# Minibinder variants against Prohormone-4

The target was Prohormone-4 from Myrmicinae.

Target sequence: ACHPYEPFKCPGDGICISIQYLCDGAPDCQDGYDEDSRLCTAAKRPPVEETASFLQSLLASHGPNYLEKLFGTKARDTLKPLGGVEKVAIALSESQTIEDFGAALHLMRSDLEHLRSVFMAVENGDLGMLKSIGIKDSELGDVKFFLEKLVKTGFLD

Starting binder sequence: HPPPSPRERALNKFFDRVYYIATQKGVSEATLYMIIRYYFFMRYLLREVEAGGEDAEEARRSLKLMLRIMAPIARRIAPGDPEVEEFLRRQ

Predicted complex (target, then binder):
Amino acid sequence: ACHPYEPFKCPGDGICISIQYLCDGAPDCQDGYDEDSRLCTAAKRPPVEETASFLQSLLASHGPNYLEKLFGTKARDTLKPLGGVEKVAIALSESQTIEDFGAALHLMRSDLEHLRSVFMAVENGDLGMLKSIGIKDSELGDVKFFLEKLVKTGFLD
Amino acid sequence: HPPPSPRERALNKFFDRVYYIATQKGVSEATLYMIIRYYFFMRYLLREVEAGGEDAEEARRSLKLMLRIMAPIARRIAPGDPEVEEFLRRQ
């Protein structure tokens, strides 16, 4: 059993470490699990609860056409046709790529490609695209910050 | 890797404590994974806040939200734990 100050047990070798050493840029588990790309990609992704709060804020702040332009025609007023805020938040938080996201929510190809163009605009620093789909100036920073977390973790790969 | 700030050290201790207690209670693998995910994201946000760059204000708001989410989870896993309560009180 691990000590209270080193509670994480490496799966492959059984070494106990503090969770602070997970994804810290240096392998501490002998098999390198603490620097595994899937684990460490997830570390930079907003978790489900943060993602859900973000989506609820968008629903509260913007008119119905914004949701359609971001998530496709099934999201005209709400995310209910896609399985609700919780299911969309899980898919955004846990899908490795936008293709996996689209598969998880059964998005039509046209909606997925529109969503891809939004993420590409964020990657290129094109806040004009975000404005063109109706994001208010007061929300641009938070929206950019959130979407960049997905892009930086390989969502567009 | 630079040494962690005092606040990051407190965050590290808090999450090690919560994770330890969770393993002793035999919580699900999904719950353990969630704790790890929350730690990493909150650590990332704290580092963005402390760096003071263009994203610092957004990171600060996100960190406040994550603390509000994490507090009841930590209290459910570790009810009455003095280390957990001390960390949450100082936030």

All structures and binding outcomes here were predicted by modelling, and none was measured.

## Round 1: Y39N + E83I

Y39N + E83I was expected to hurt binding relative to the starting binder, which remained the parent sequence. Binder Y39, on helix 2, had rested against target I19 and Q20, while E83, on helix 4, only grazed target Y5. The variant could not be placed reliably, so loss of aromatic packing was only a possible explanation.

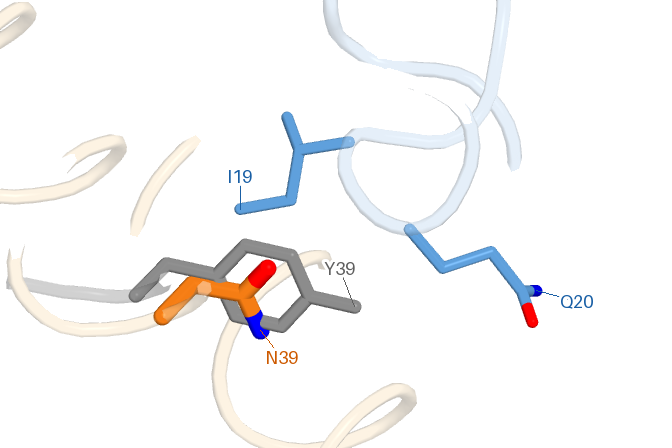
Y39N beside target I19 and Q20, with the old side chain gray, the new one orange and target residues blue. Each close-up shows one of several predicted models, with close polar atoms joined by dashes; the text follows the consensus of the predictions, so the two can differ.

## Round 2: Y20W + F40H

Predicted binding was hurt by Y20W + F40H. On helix 1, W20 kept target P4 and P7 but exchanged packing on target H3 for a hydrogen bond to the C2 backbone. On helix 2, H40 hydrogen-bonded to the target L22 backbone and lost target L39. A polar imidazole may have suited this hydrophobic patch poorly, although neither mutation was tested alone.

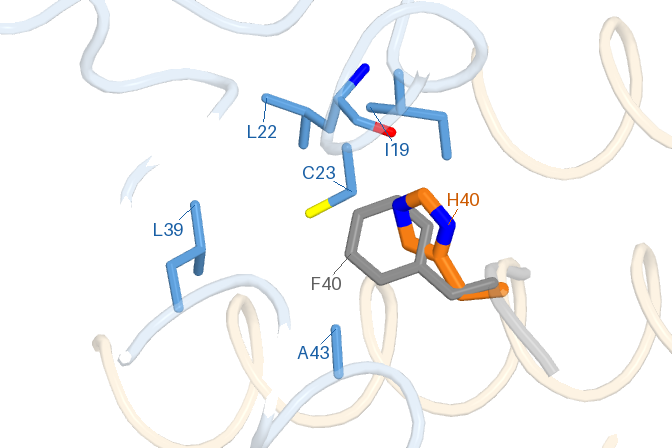
F40H among target I19, L22, C23, L39 and A43.

## Round 3: R37E + Y39Q

R37E + Y39Q, both on helix 2, was expected to hurt binding greatly. Binder R37 had hydrogen-bonded to target S93 and the A42 backbone. The pair reversed that residue's charge and removed the ring lying against target I19 and Q20. As with the earlier Y39 replacement, no dependable binding arrangement emerged, leaving the new contacts unknown.

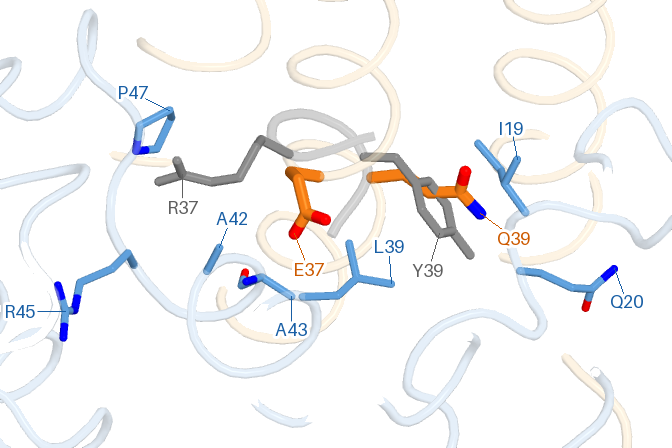
R37E + Y39Q laid onto the parent's pose, near target I19, Q20, A42 and R45.

## Round 4: Y33G + R61K

Y33G + R61K was expected to make little difference and was not retained. Binder Y33, on helix 2, had only brushed target L39 and A42, and glycine made no lasting contact. On helix 3, K61 lost arginine's salt bridge to target D142, while binder A59 gained packing on target F145. Neither original side chain appeared essential.

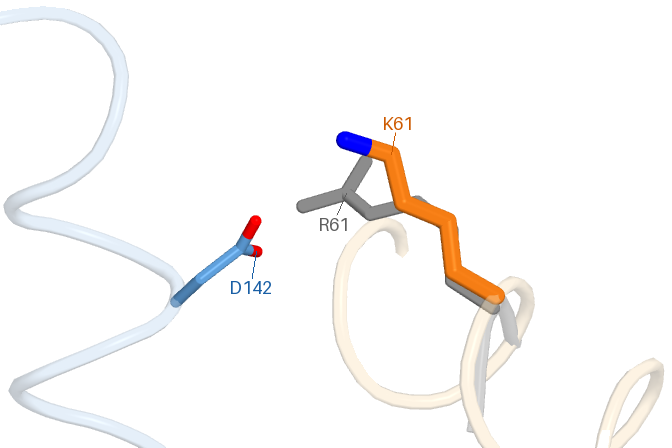
R61K beside target D142.

## Round 5: S62F + L65S

S62F + L65S, on helix 3, was expected to help binding greatly, and this variant became the parent sequence. Binder S62 had hydrogen-bonded to target E50, whereas F62 packed among target E50, F54, D142, F145 and F146. Binder S65 gave up leucine's packing on target E50 and S53 but took over the hydrogen bond to E50. The pair plausibly filled an aromatic pocket while keeping a polar partner for the glutamate.

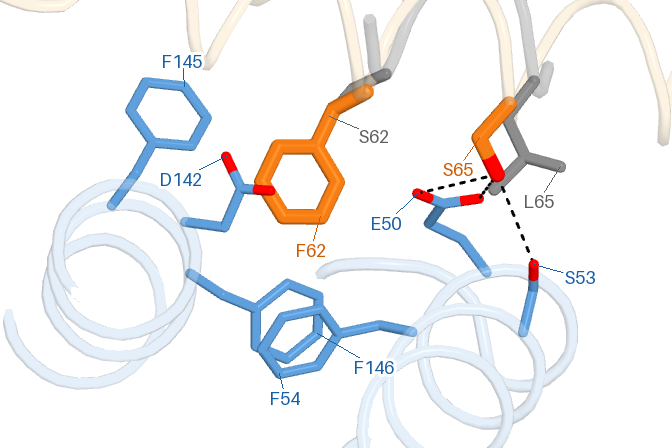
S62F + L65S with target E50, S53, F54, D142, F145 and F146.

## Round 6: D55N + F62Y

Against the new parent sequence, D55N + F62Y was expected to hurt. Binder loop residue N55 stayed on target F145 and removed a negative charge near target E148. Binder Y62 hydrogen-bonded to target D142 but no longer packed on target E50 or F54. The added hydroxyl may have displaced the ring, outweighing any relief of charge repulsion.

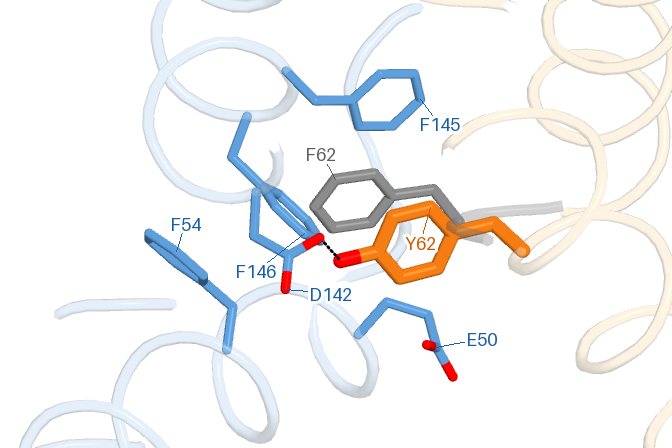
F62Y with target E50, F54, D142, F145 and F146.

## Round 7: L45V + M66K

L45V + M66K hurt modelled binding. V45, on helix 2, still reached target F145. On helix 3, M66 had packed against target P47 and E50, whereas K66 scarcely met E50 and formed no salt bridge. Lysine's charged tip was perhaps a poor substitute for methionine's nonpolar surface, though the shorter valine could also have contributed.

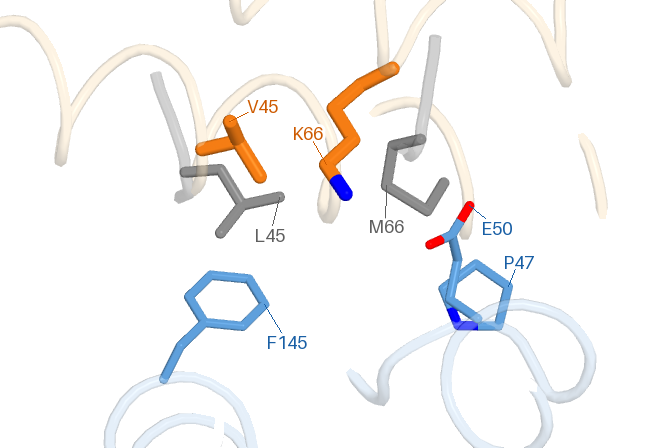
L45V + M66K near target P47, E50 and F145.

## Round 8: R17K + R37S

Binding was expected to be badly hurt by R17K + R37S. Position 17, on helix 1, only skimmed target P4 with either residue. Binder S37 touched target P47 but lost arginine's hydrogen bonds to target S93 and the R45 and P46 backbones. Binder Y38 also parted from target E49. These changes suggested that removing the long, basic side chain at 37 was the more disruptive mutation.

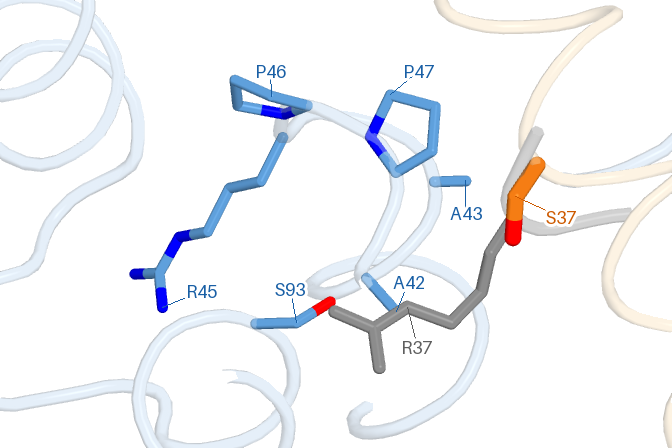
R37S with target A42, A43, R45, P46, P47 and S93.

## Round 9: D16W + Y20S

The helix 1 pair D16W + Y20S was expected to hurt. Binder D16 had hydrogen-bonded to target S18 and the I19 backbone, while W16 merely packed on I19. Binder S20 retained target P4 but lost H3 and P7. Tryptophan cannot accept hydrogen bonds as a carboxylate does, and serine covers little surface, so either mutation could have been responsible.

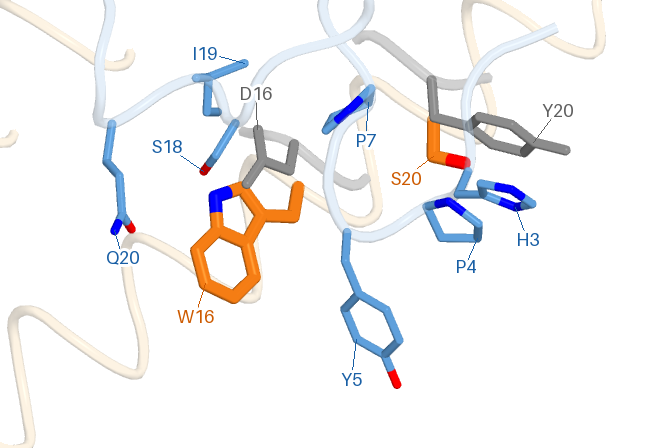
D16W + Y20S near target H3, P4, P7, S18 and I19.

## Round 10: N12Q + D16L

N12Q + D16L was predicted to hurt binding. On helix 1, Q12 stayed against target Q20 without asparagine's hydrogen bond. Binder L16 packed on target P7 and I19 but could not hydrogen-bond to S18 or the I19 backbone. Together with round 9, this suggested that nonpolar contact did not make up for aspartate's polar interactions.

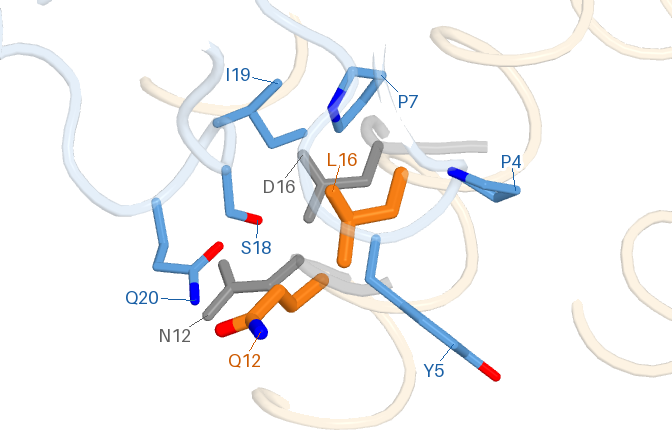
N12Q + D16L near target P7, S18, I19 and Q20.

## Round 11: F41R + A59K

F41R + A59K was expected to hurt severely. Binder F41, on helix 2, had lain against target P46, P47, E50 and K149, whereas R41 formed a salt bridge with target E49. On helix 3, K59 contacted target E50 in place of F145. The binder shifted, and its R37 lost hydrogen bonds. Long, charged side chains probably fitted poorly where nonpolar ones had packed closely.

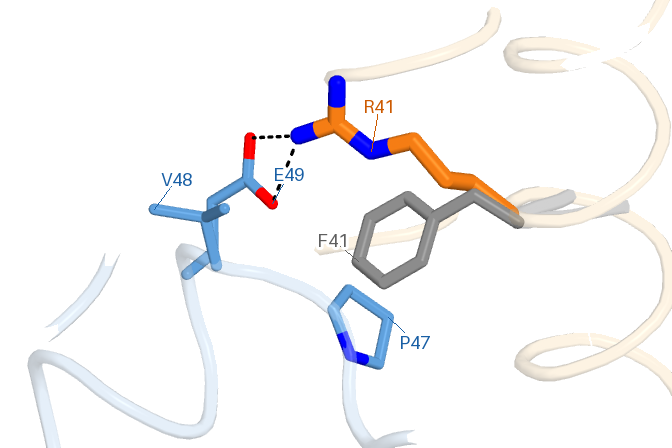
F41R near target P47, V48 and E49, with the old binder laid onto the new pose.

## Round 12: Y20E + F62M

Introducing Y20E + F62M hurt predicted binding. Binder E20 kept target P4 and P7 but lost H3. Binder M62 reached target E50, F145 and F146 but not F54 or D142. Each mutation removed a ring, and flexible methionine may have filled the aromatic pocket less completely than phenylalanine.

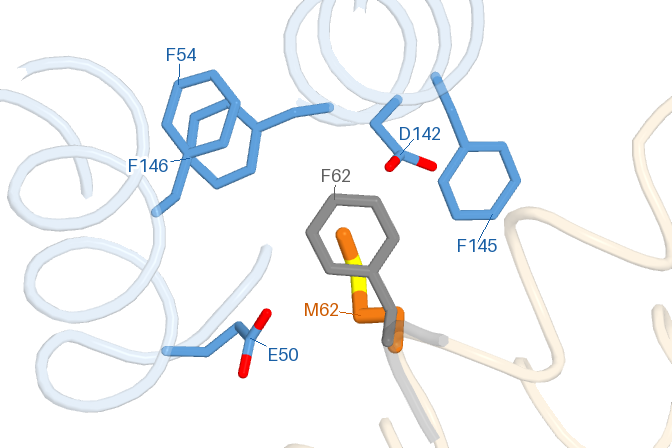
F62M with target E50, F54, D142, F145 and F146.

## Round 13: R17M + Y44W

R17M + Y44W was expected to hurt. Binder M17 still grazed target P4, and W44, on helix 2, kept tyrosine's packing on target F145 and K149, so the direct contacts did not explain the result. Elsewhere, binder F41 lost target K149 and binder S65 lost its hydrogen bond to target E50, possibly through crowding by the larger ring.

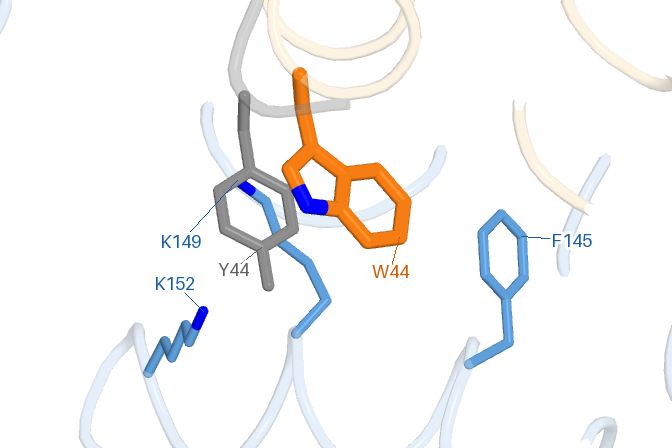
Y44W beside target F145, K149 and K152.

## Round 14: I36M + E58D

I36M + E58D was expected to hurt binding by a wide margin. On helix 2, I36 had packed against target F8 and L22, while M36 met target L39 instead. On helix 3, D58 only brushed target F145, where glutamate had covered G141, D142 and F145. Both mutations preserved chemical class, suggesting that branching or reach mattered.

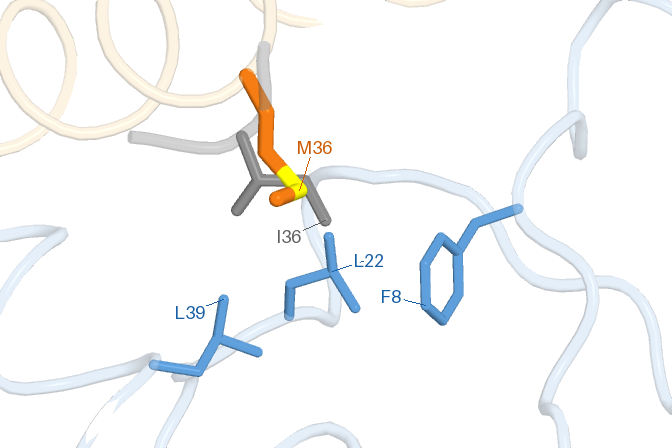
I36M with target F8, L22 and L39.

## Round 15: R37K + F40L

R37K + F40L was expected to help and was carried into the parent sequence. Binder L40 kept target L22, C23 and A43 and added L39, perhaps fitting this aliphatic patch better than a flat ring. Binder K37 lost arginine's hydrogen bonds and only grazed target A42. Meanwhile, binder F41 gained target K44 and R45, and binder R43 hydrogen-bonded to the target L22 backbone. Given the glutamate and serine variants, positive charge at 37 may have mattered more than particular hydrogen bonds.

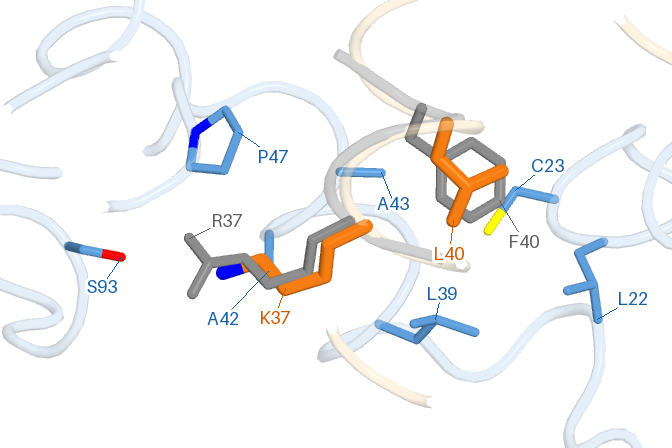
R37K + F40L with target L22, C23, L39, A42, A43 and S93.

## Round 16: N12P + E58R

With N12P + E58R, predicted binding was essentially unchanged, and the parent sequence was kept. Binder P12 touched target Q20 without a hydrogen bond. Binder R58 preserved packing on target G141 and F145 and added a salt bridge to D142. The effects may have cancelled, or both may have been small.

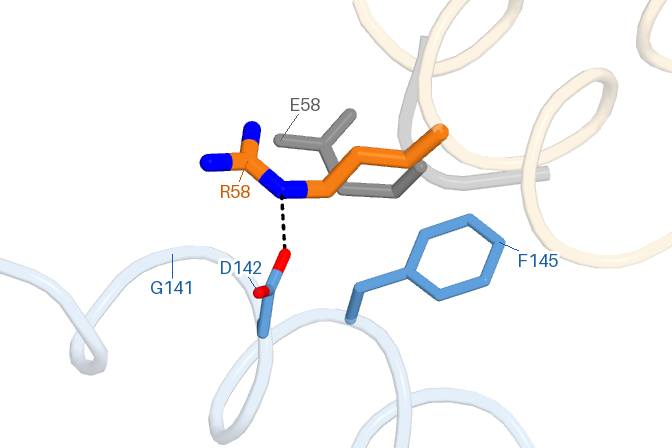
E58R beside target G141, D142 and F145.

## Round 17: F15R + F62Y

F15R + F62Y was expected to hurt greatly. On helix 1, R15 packed against target I19, which phenylalanine had hardly reached. Binder Y62 kept only target F145, losing E50, F54, D142 and F146. This echoed round 6 and suggested that the pocket tolerated a hydroxyl poorly, although the new charge at 15 could have added to the cost.

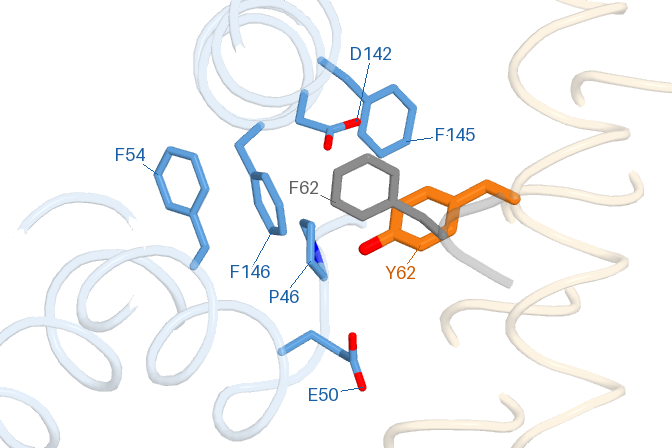
F62Y with target P46, E50, F54, D142, F145 and F146.

## Round 18: E48K + R61A

Modelled binding was hurt by E48K + R61A. Binder E48, on helix 2, had formed a salt bridge with target K149, as binder R61 had with target D142. Neither replacement held a stable contact. Because the bridge from 61 was lost with little effect in round 4, charge reversal at 48 seemed the likelier cause.

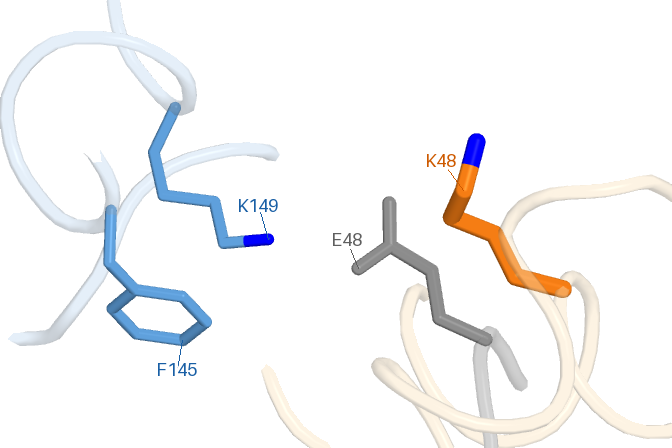
E48K near target F145 and K149.

## R37K + F40L + S62F + L65S

The best design came from round 15 and included the round 5 mutations. It was predicted to bind far better than the starting binder, with a confidently modelled interface.

Final sequence: HPPPSPRERALNKFFDRVYYIATQKGVSEATLYMIIKYYLFMRYLLREVEAGGEDAEEARRFLKSMLRIMAPIARRIAPGDPEVEEFLRRQ

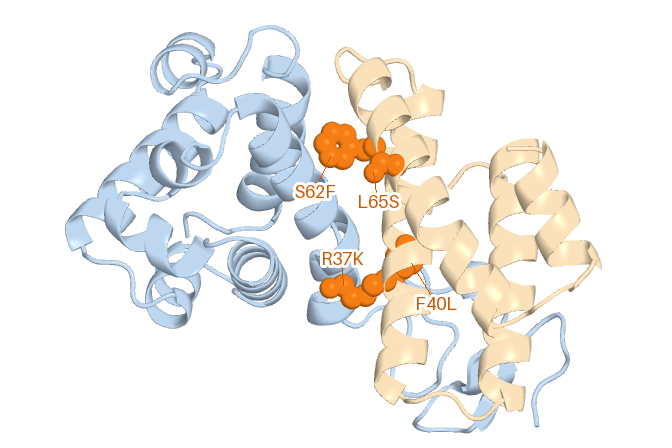
The final complex, with the target pale blue, the binder pale orange and the side chains of R37K + F40L + S62F + L65S as orange spheres.

Because mutations were paired, preferences at single positions remained inferences. The predictions favored phenylalanine at binder position 62, among target F54, F145 and F146, with a small hydrogen-bond donor at 65 for target E50. On helix 2, they favored branched I36 against target F8 and L22, leucine at 40 against target L22 and L39, and a basic residue at 37. Aromatic rings were preferred at binder 39, beside target I19, and at 41, over target P46 and P47. Around this core, they favored binder D16 for hydrogen bonds to target S18 and I19, binder Y20 and M66 for packing on target prolines, and an acid at 48 opposite target K149.

The predictions disfavored tyrosine or methionine at binder 62, polar replacements at 39 and 40, and nonpolar residues at 16. They also argued against removing the positive charge at 37 or introducing one at 41, 48, 59 or 66.